Variants of an antibody Fv against a BrnT family toxin

The starting design is an antibody Fv that sits across the strands, a loop and a helix of its target, a bacterial BrnT family toxin. Every structure and binding effect here comes from computation, with nothing measured.

Target sequence: MQFSSFQWDAGNWPKCGAHGLTKQEIEAVFHAGPGIAPDLKHSASEIRQIAVGRASNGRPVFIAFVLRRIDRMILVRPVSARYMHAKEAKRYETQSSNS

Starting design: VH: EVQLVQSGAEVKKPGESLKISCKGSGYSFIMYLIGWVRQMPGKGLEWMGIIDPQISAKRYSPSFQGQVTISADKSITTAYLQWSSLKASDTAMYYCARVFFKLLGARVDLWGQGTLVTVSS VL: DIVMTQTPLSSPVTLGQPASISCRSSQSLLKQQGTNNLSWLQQRPGQPPRLLIYEASKRFSGVPDRFSGSGAGTDFTLKISRVEAEDVGVYYCMQLLKIPYTFGGGTKVEIK

Binder residues are marked HC (heavy chain) or LC (light chain), and unmarked residues are the target's. Numbering runs sequentially along each chain.

At the target's helix, HC I30 and HC M31 lie against Y92. HC L33 and HC R59 meet the loop at L40, and HC Q54 and HC I55 cover F62. From CDR-H3, HC F101 rests on I36, A37 and P38, while HC L103 sits among F3, F65 and L67. CDR-L1 borders that patch at L67 and R69.

Round 1 makes the swaps HC L33N and HC K102W. The leucine lies against P38 and L40, and the lysine only grazes I36 and Q49. The pair is predicted to help binding greatly, and the variant becomes the parent sequence, the base for further swaps. Both new side chains touch the target only lightly, and HC F101 loses Q49, so the contacts do not explain the gain.

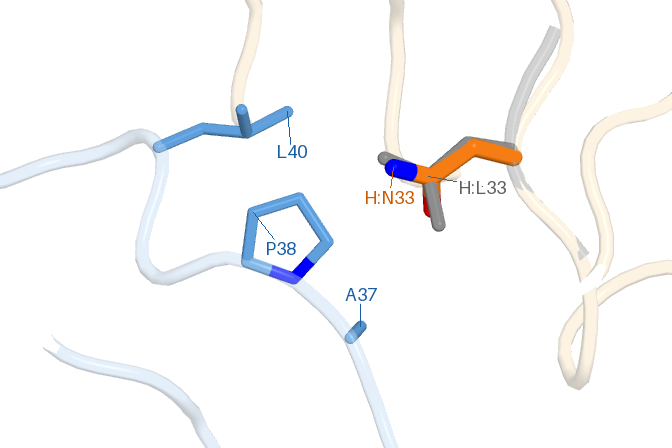
HC L33N beside A37, P38 and L40, with the old side chain in gray, the new one in orange and target residues in blue. Each close-up shows one of several predicted models, with close polar atoms joined by dashes; the text follows the consensus of the predictions, so the two can differ.

Round 2 tries HC N33F and LC K31L. The asparagine brushes A37, P38 and L40, and the lysine brushes Q49 and L67. The variant is modelled as a far weaker binder than the parent sequence and is dropped. No reliable pose emerges. A phenyl ring may be too bulky beside P38, though the lysine's loss could also matter.

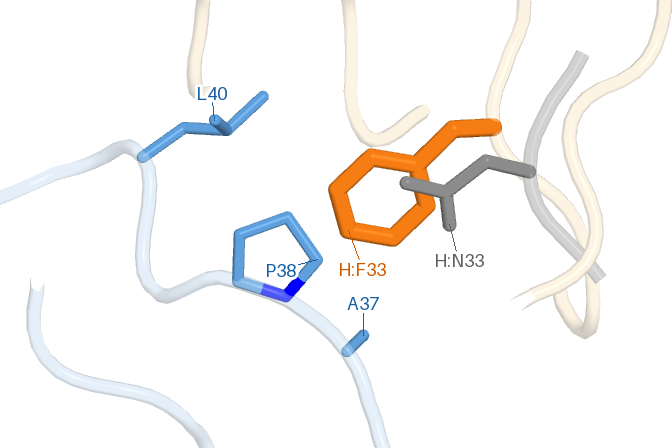
HC N33F beside A37, P38 and L40.

Round 3 puts HC F101L and HC L103Q into CDR-H3. The phenylalanine covers I36 through P38, and the leucine contacts Q2, F3, F65 and L67. Predicted affinity falls sharply, and the parent sequence stays. The Fv cannot be placed with confidence, plausibly because a smaller side chain and a polar one cover this hydrophobic surface poorly.

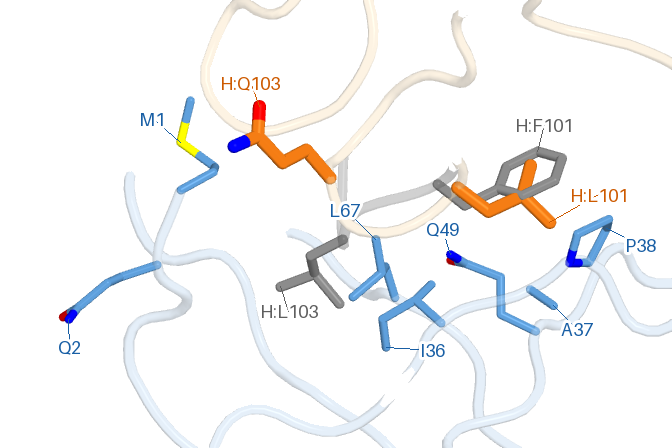
HC L103Q and HC F101L, laid onto the earlier pose, near Q2, I36, A37, P38 and L67.

Round 4 combines HC K58R and HC R59H. The lysine skims L40, while the arginine leans on it and hydrogen-bonds to the backbone of D39, L40 and H42. With these swaps the binder is expected to hold the target much less firmly, and neither is kept. The pose is uncertain. Histidine may be too short to make the arginine's bonds while still too bulky to tuck away.

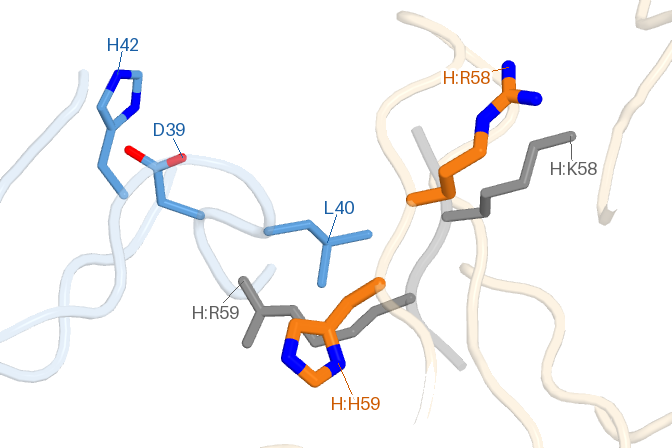
HC R59H and HC K58R beside D39, L40 and H42.

Round 5 pairs HC R59T, at the same loop-binding arginine, with LC Q32F. The glutamine bonds to the L67 backbone and touches L67 and I74. The pair looks binding-neutral in the prediction, so the parent sequence stands. Threonine gives up the backbone bonds, while phenylalanine spreads over L67, R68, R69 and I74. Either the arginine is dispensable or the added packing offsets its loss.

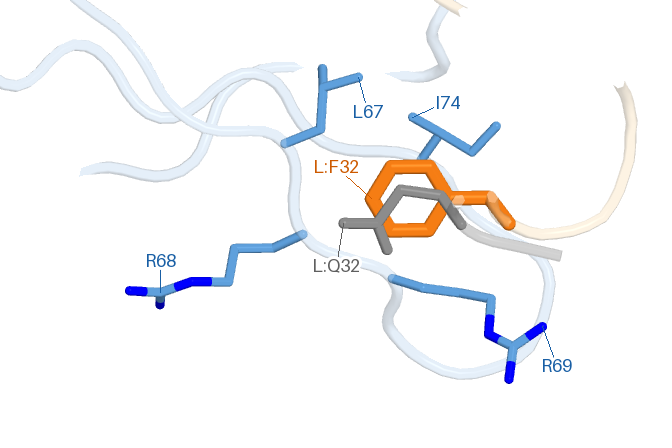
LC Q32F beside L67, R68, R69 and I74.

Round 6 brings HC N33G and HC Q54L. The asparagine sits lightly by A37, P38 and L40, and the glutamine rests on V52 and F62. The swaps are predicted to hurt binding badly and are set aside. There is no dependable pose to inspect, but glycine may loosen CDR-H1, or the site by F62 may need a polar side chain.

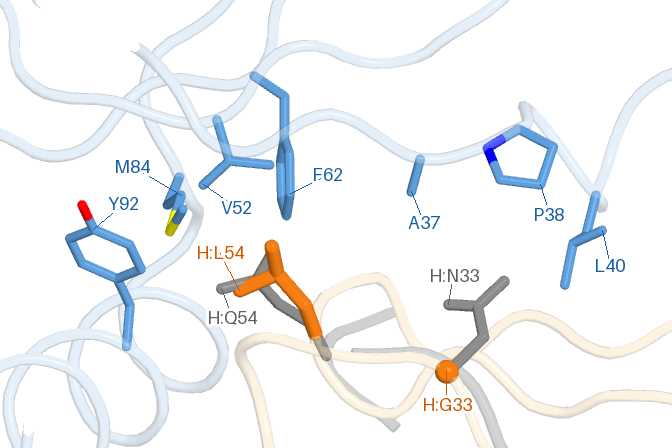
HC Q54L and HC N33G, laid onto the earlier pose, near P38, L40, V52 and F62.

Round 7 tests HC I55M and LC I99L. The first isoleucine contacts K41 and F62, and the second P38. This variant is computed to be much the weaker binder and goes no further. It has no well-defined pose. Both swaps preserve hydrophobicity, so side-chain shape may be what matters.

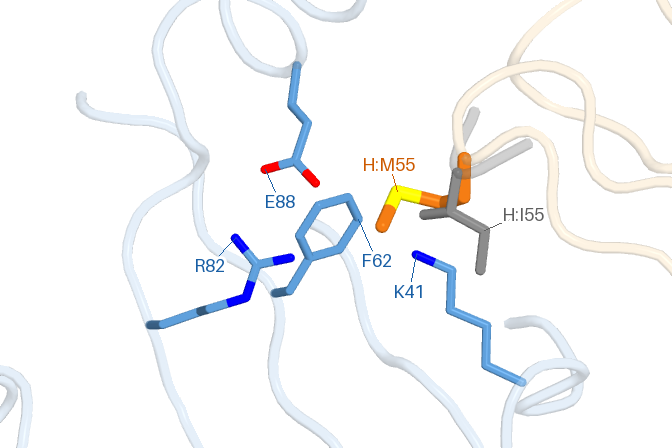
HC I55M, laid onto the earlier pose, near K41, F62, R82 and E88.

Round 8 makes HC F29H and LC Q32L. The phenylalanine bonds to Q95 through its backbone, and the glutamine bonds to L67 and touches I74. Predicted affinity rises, and both swaps enter the parent sequence. Histidine adds a side-chain hydrogen bond and packing to Q95, while leucine keeps a nonpolar contact with L67. HC M31 also shifts from Y92 to G35, I36 and A37, and HC K74 no longer sits close to the like-charged R91. Any of these could contribute.

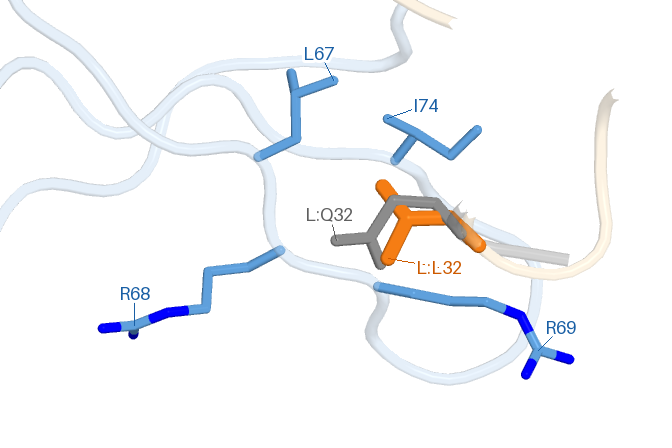
LC Q32L beside L67, R68, R69 and I74.

Round 9 tries HC W102T and LC K31Y. The tryptophan grazes I36 and Q49, and the lysine grazes Q49 and L67. The modelled binder holds the target about as firmly, so the parent sequence is unchanged. Tyrosine settles against I47 and L67. Threonine keeps the tryptophan's faint contacts, suggesting that the large ring does little directly.

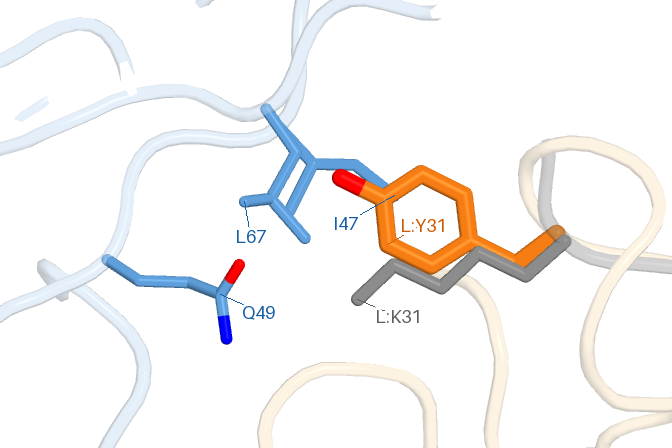
LC K31Y beside I47, Q49 and L67.

Round 10 joins HC K58T and LC Q33E. The lysine skims L40, and the glutamine lies along R69. The computed effect on binding is about neutral, and neither is adopted. Threonine still skims L40. Glutamate could in principle pair with R69 but hardly reaches it, which may be why the charge brings no evident benefit.

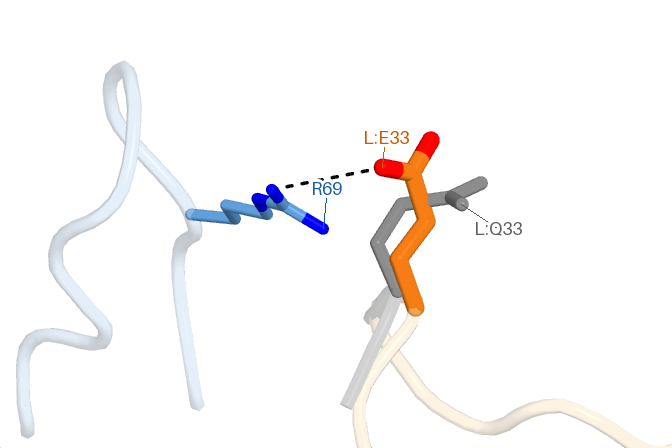
LC Q33E beside R69.

Round 11 introduces HC I51R and HC L103D. The isoleucine is marginal to L40, while the leucine nestles among F3, F65 and L67. The pair is predicted to hurt binding severely and is discarded. No trustworthy pose results. Burying aspartate in a hydrophobic patch is probably costly, and the arginine may also disturb the base of CDR-H2.

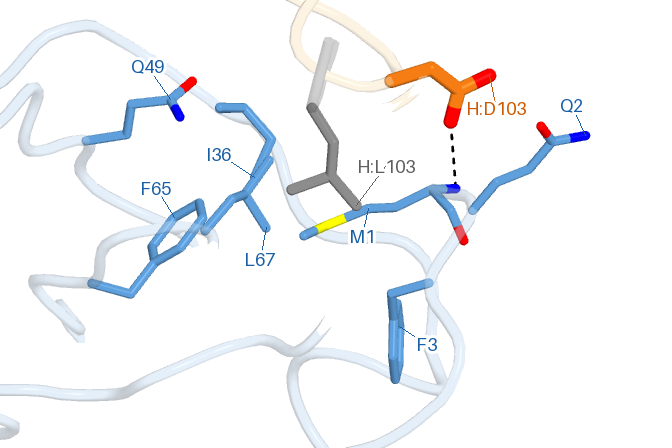
HC L103D among F3, I36, Q49, F65 and L67.

Round 12 makes HC Y27H and LC L32R. The tyrosine brushes Q95, and the leucine rests on L67. The variant is a far weaker binder in the prediction, and the parent sequence remains. Histidine touches Q95, N98 and S99 only faintly, and HC S28 and HC H29 lose their bonds to Q95. Arginine merely grazes L67 and R69, so lost packing and repulsion from R69 are plausible causes.

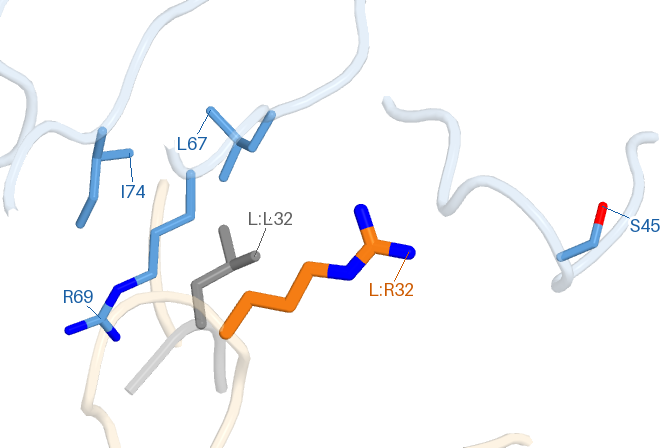
LC L32R near S45, L67, R69 and I74.

Round 13 tests HC I30P and HC I55D. The first isoleucine lies on Y92 and Q95, and the second covers F62 and bonds to K41 through its backbone. Computed affinity falls, and the swaps are dropped. Proline keeps both helix contacts, but neighbouring HC H29 lets go of Q95. Aspartate meets K41 and leaves F62. A constrained CDR-H1 or the lost nonpolar contact could be responsible.

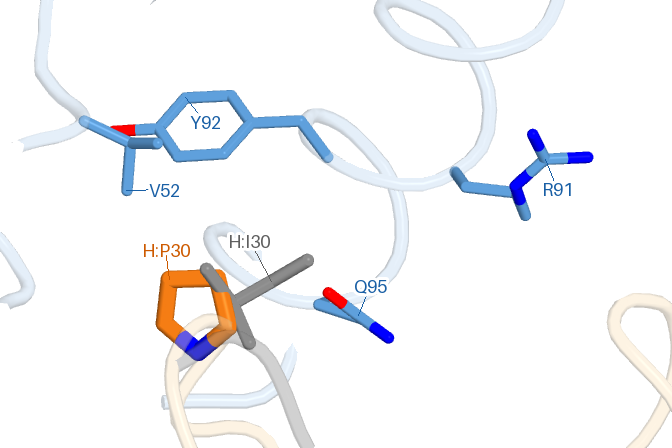
HC I30P near V52, R91, Y92 and Q95.

Round 14 combines HC W102T with LC G34V. The tryptophan brushes I36 and Q49, and the glycine has no consistent contact. The binder is predicted to hold the target more firmly and becomes the parent sequence. Threonine stays peripheral, while valine and LC L32 take over I74 from HC L104. Since HC W102T also appears in the neutral round 9, valine is the likelier contributor, though it is never tested alone.

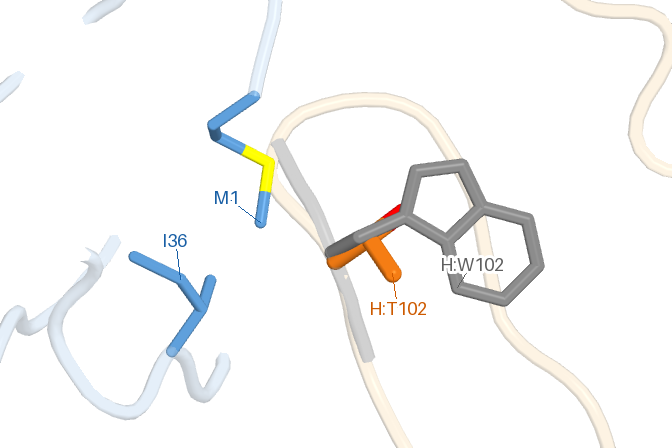
HC W102T near M1 and I36.

Round 15 tries HC T102I and LC L32W. The threonine grazes I36 and Q49, and the leucine contacts L67 and I74, with a backbone bond to R69. The swaps are expected to hurt binding greatly and are not kept. Isoleucine remains peripheral, tryptophan adds packing on R68 and R69, and HC F101 loses I36. CDR-H3 may be displaced, but the contacts do not explain so large a drop.

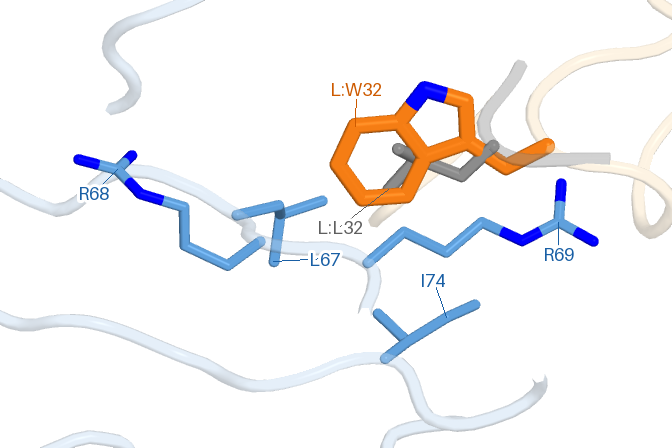
LC L32W beside L67, R68, R69 and I74.

Round 16 pairs HC H29Q with LC I99W. The histidine holds Q95 by backbone and side chain, and the isoleucine skims P38 and L40. The variant is modelled as neither stronger nor weaker, so the parent sequence stays. Glutamine loses only the side-chain bond, and tryptophan reaches A44. These small changes may balance.

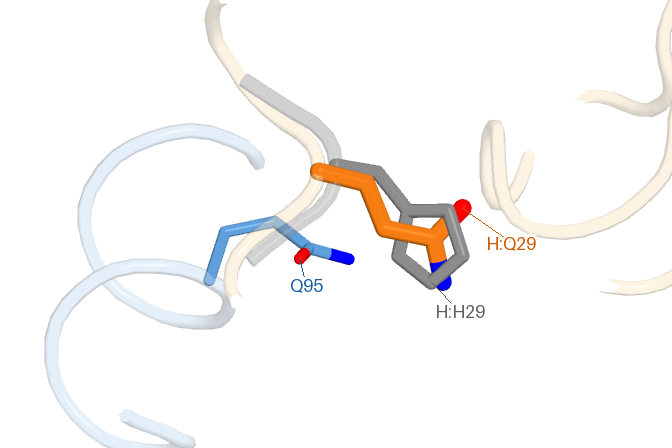
HC H29Q beside Q95.

Round 17 makes HC Y27T and HC I51M, whose old side chains lightly touch Q95 and L40 respectively. Predicted affinity holds about steady, and neither is carried forward. Threonine brushes N98 and S99, and methionine stays near L40. HC H29 loses Q95 while HC Q54 gains a bond to the E88 backbone, suggesting that the histidine's contacts are replaceable.

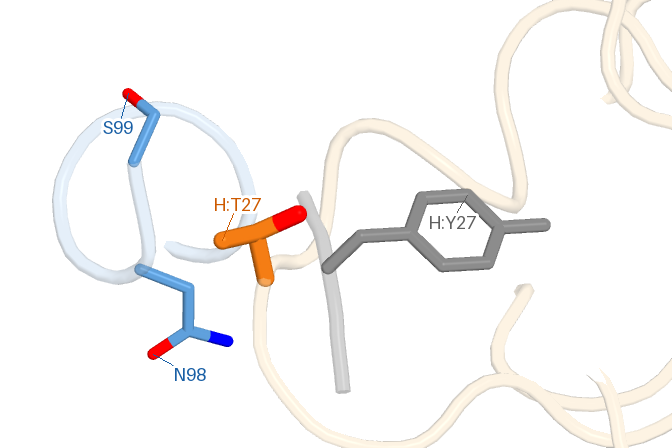
HC Y27T near N98 and S99.

Round 18 combines HC H29F and HC M31F. The histidine bonds to Q95, and the methionine lies across G35, I36, A37, I50 and V52. The binder is computed to hold the target about as firmly, leaving the parent sequence in place. HC F29 keeps only the backbone bond, HC F31 turns to Y92 and S96, and HC K74 returns beside R91. Helix packing may compensate for the lost strand contacts.

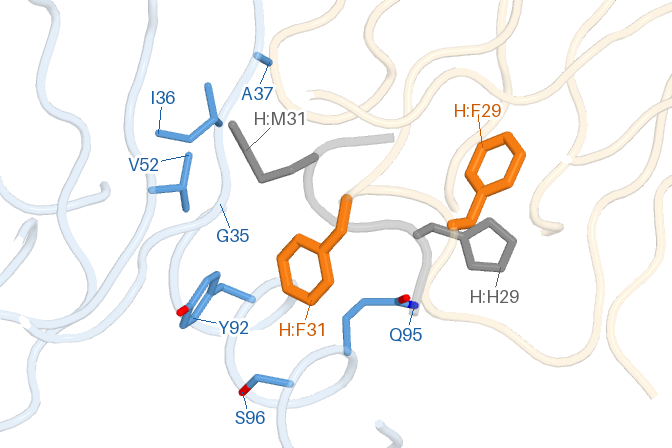
HC M31F and HC H29F near G35, I36, A37, V52, Y92, Q95 and S96.

The best design overall is that of round 14, predicted to bind far better than the start. It carries HC F29H, HC L33N, HC K102T, LC Q32L and LC G34V.

Final design: VH: EVQLVQSGAEVKKPGESLKISCKGSGYSHIMYNIGWVRQMPGKGLEWMGIIDPQISAKRYSPSFQGQVTISADKSITTAYLQWSSLKASDTAMYYCARVFFTLLGARVDLWGQGTLVTVSS VL: DIVMTQTPLSSPVTLGQPASISCRSSQSLLKLQVTNNLSWLQQRPGQPPRLLIYEASKRFSGVPDRFSGSGAGTDFTLKISRVEAEDVGVYYCMQLLKIPYTFGGGTKVEIK

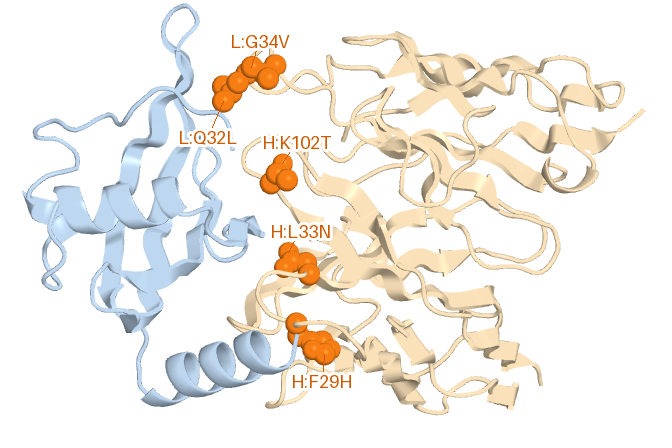
The whole final complex, with the target in pale blue, the binder in pale orange and side chains that differ from the start as orange spheres.

Because the swaps come in pairs, preferences at single positions are inferences. The predictions favor hydrophobic cover of the target's strands: an aromatic ring at HC 101 over I36 to P38, leucine at HC 103 among F3, F65 and L67, and isoleucine at HC 55 on F62. They also favor modest aliphatic side chains at LC 32 and LC 34, around L67 and I74. Among polar residues, they favor asparagine at HC 33 and glutamine at HC 54. The hydrogen bonds from HC H29 to Q95 and from HC R59 to the L40 loop appear tradeable, and threonine suffices at HC 102.

The predictions disfavor variants with polar or charged side chains at HC 103, methionine or aspartate at HC 55, phenylalanine or glycine at HC 33, and arginine or tryptophan at LC 32. Overall, they favor a close nonpolar fit on the strands over extra bulk or charge at the rim.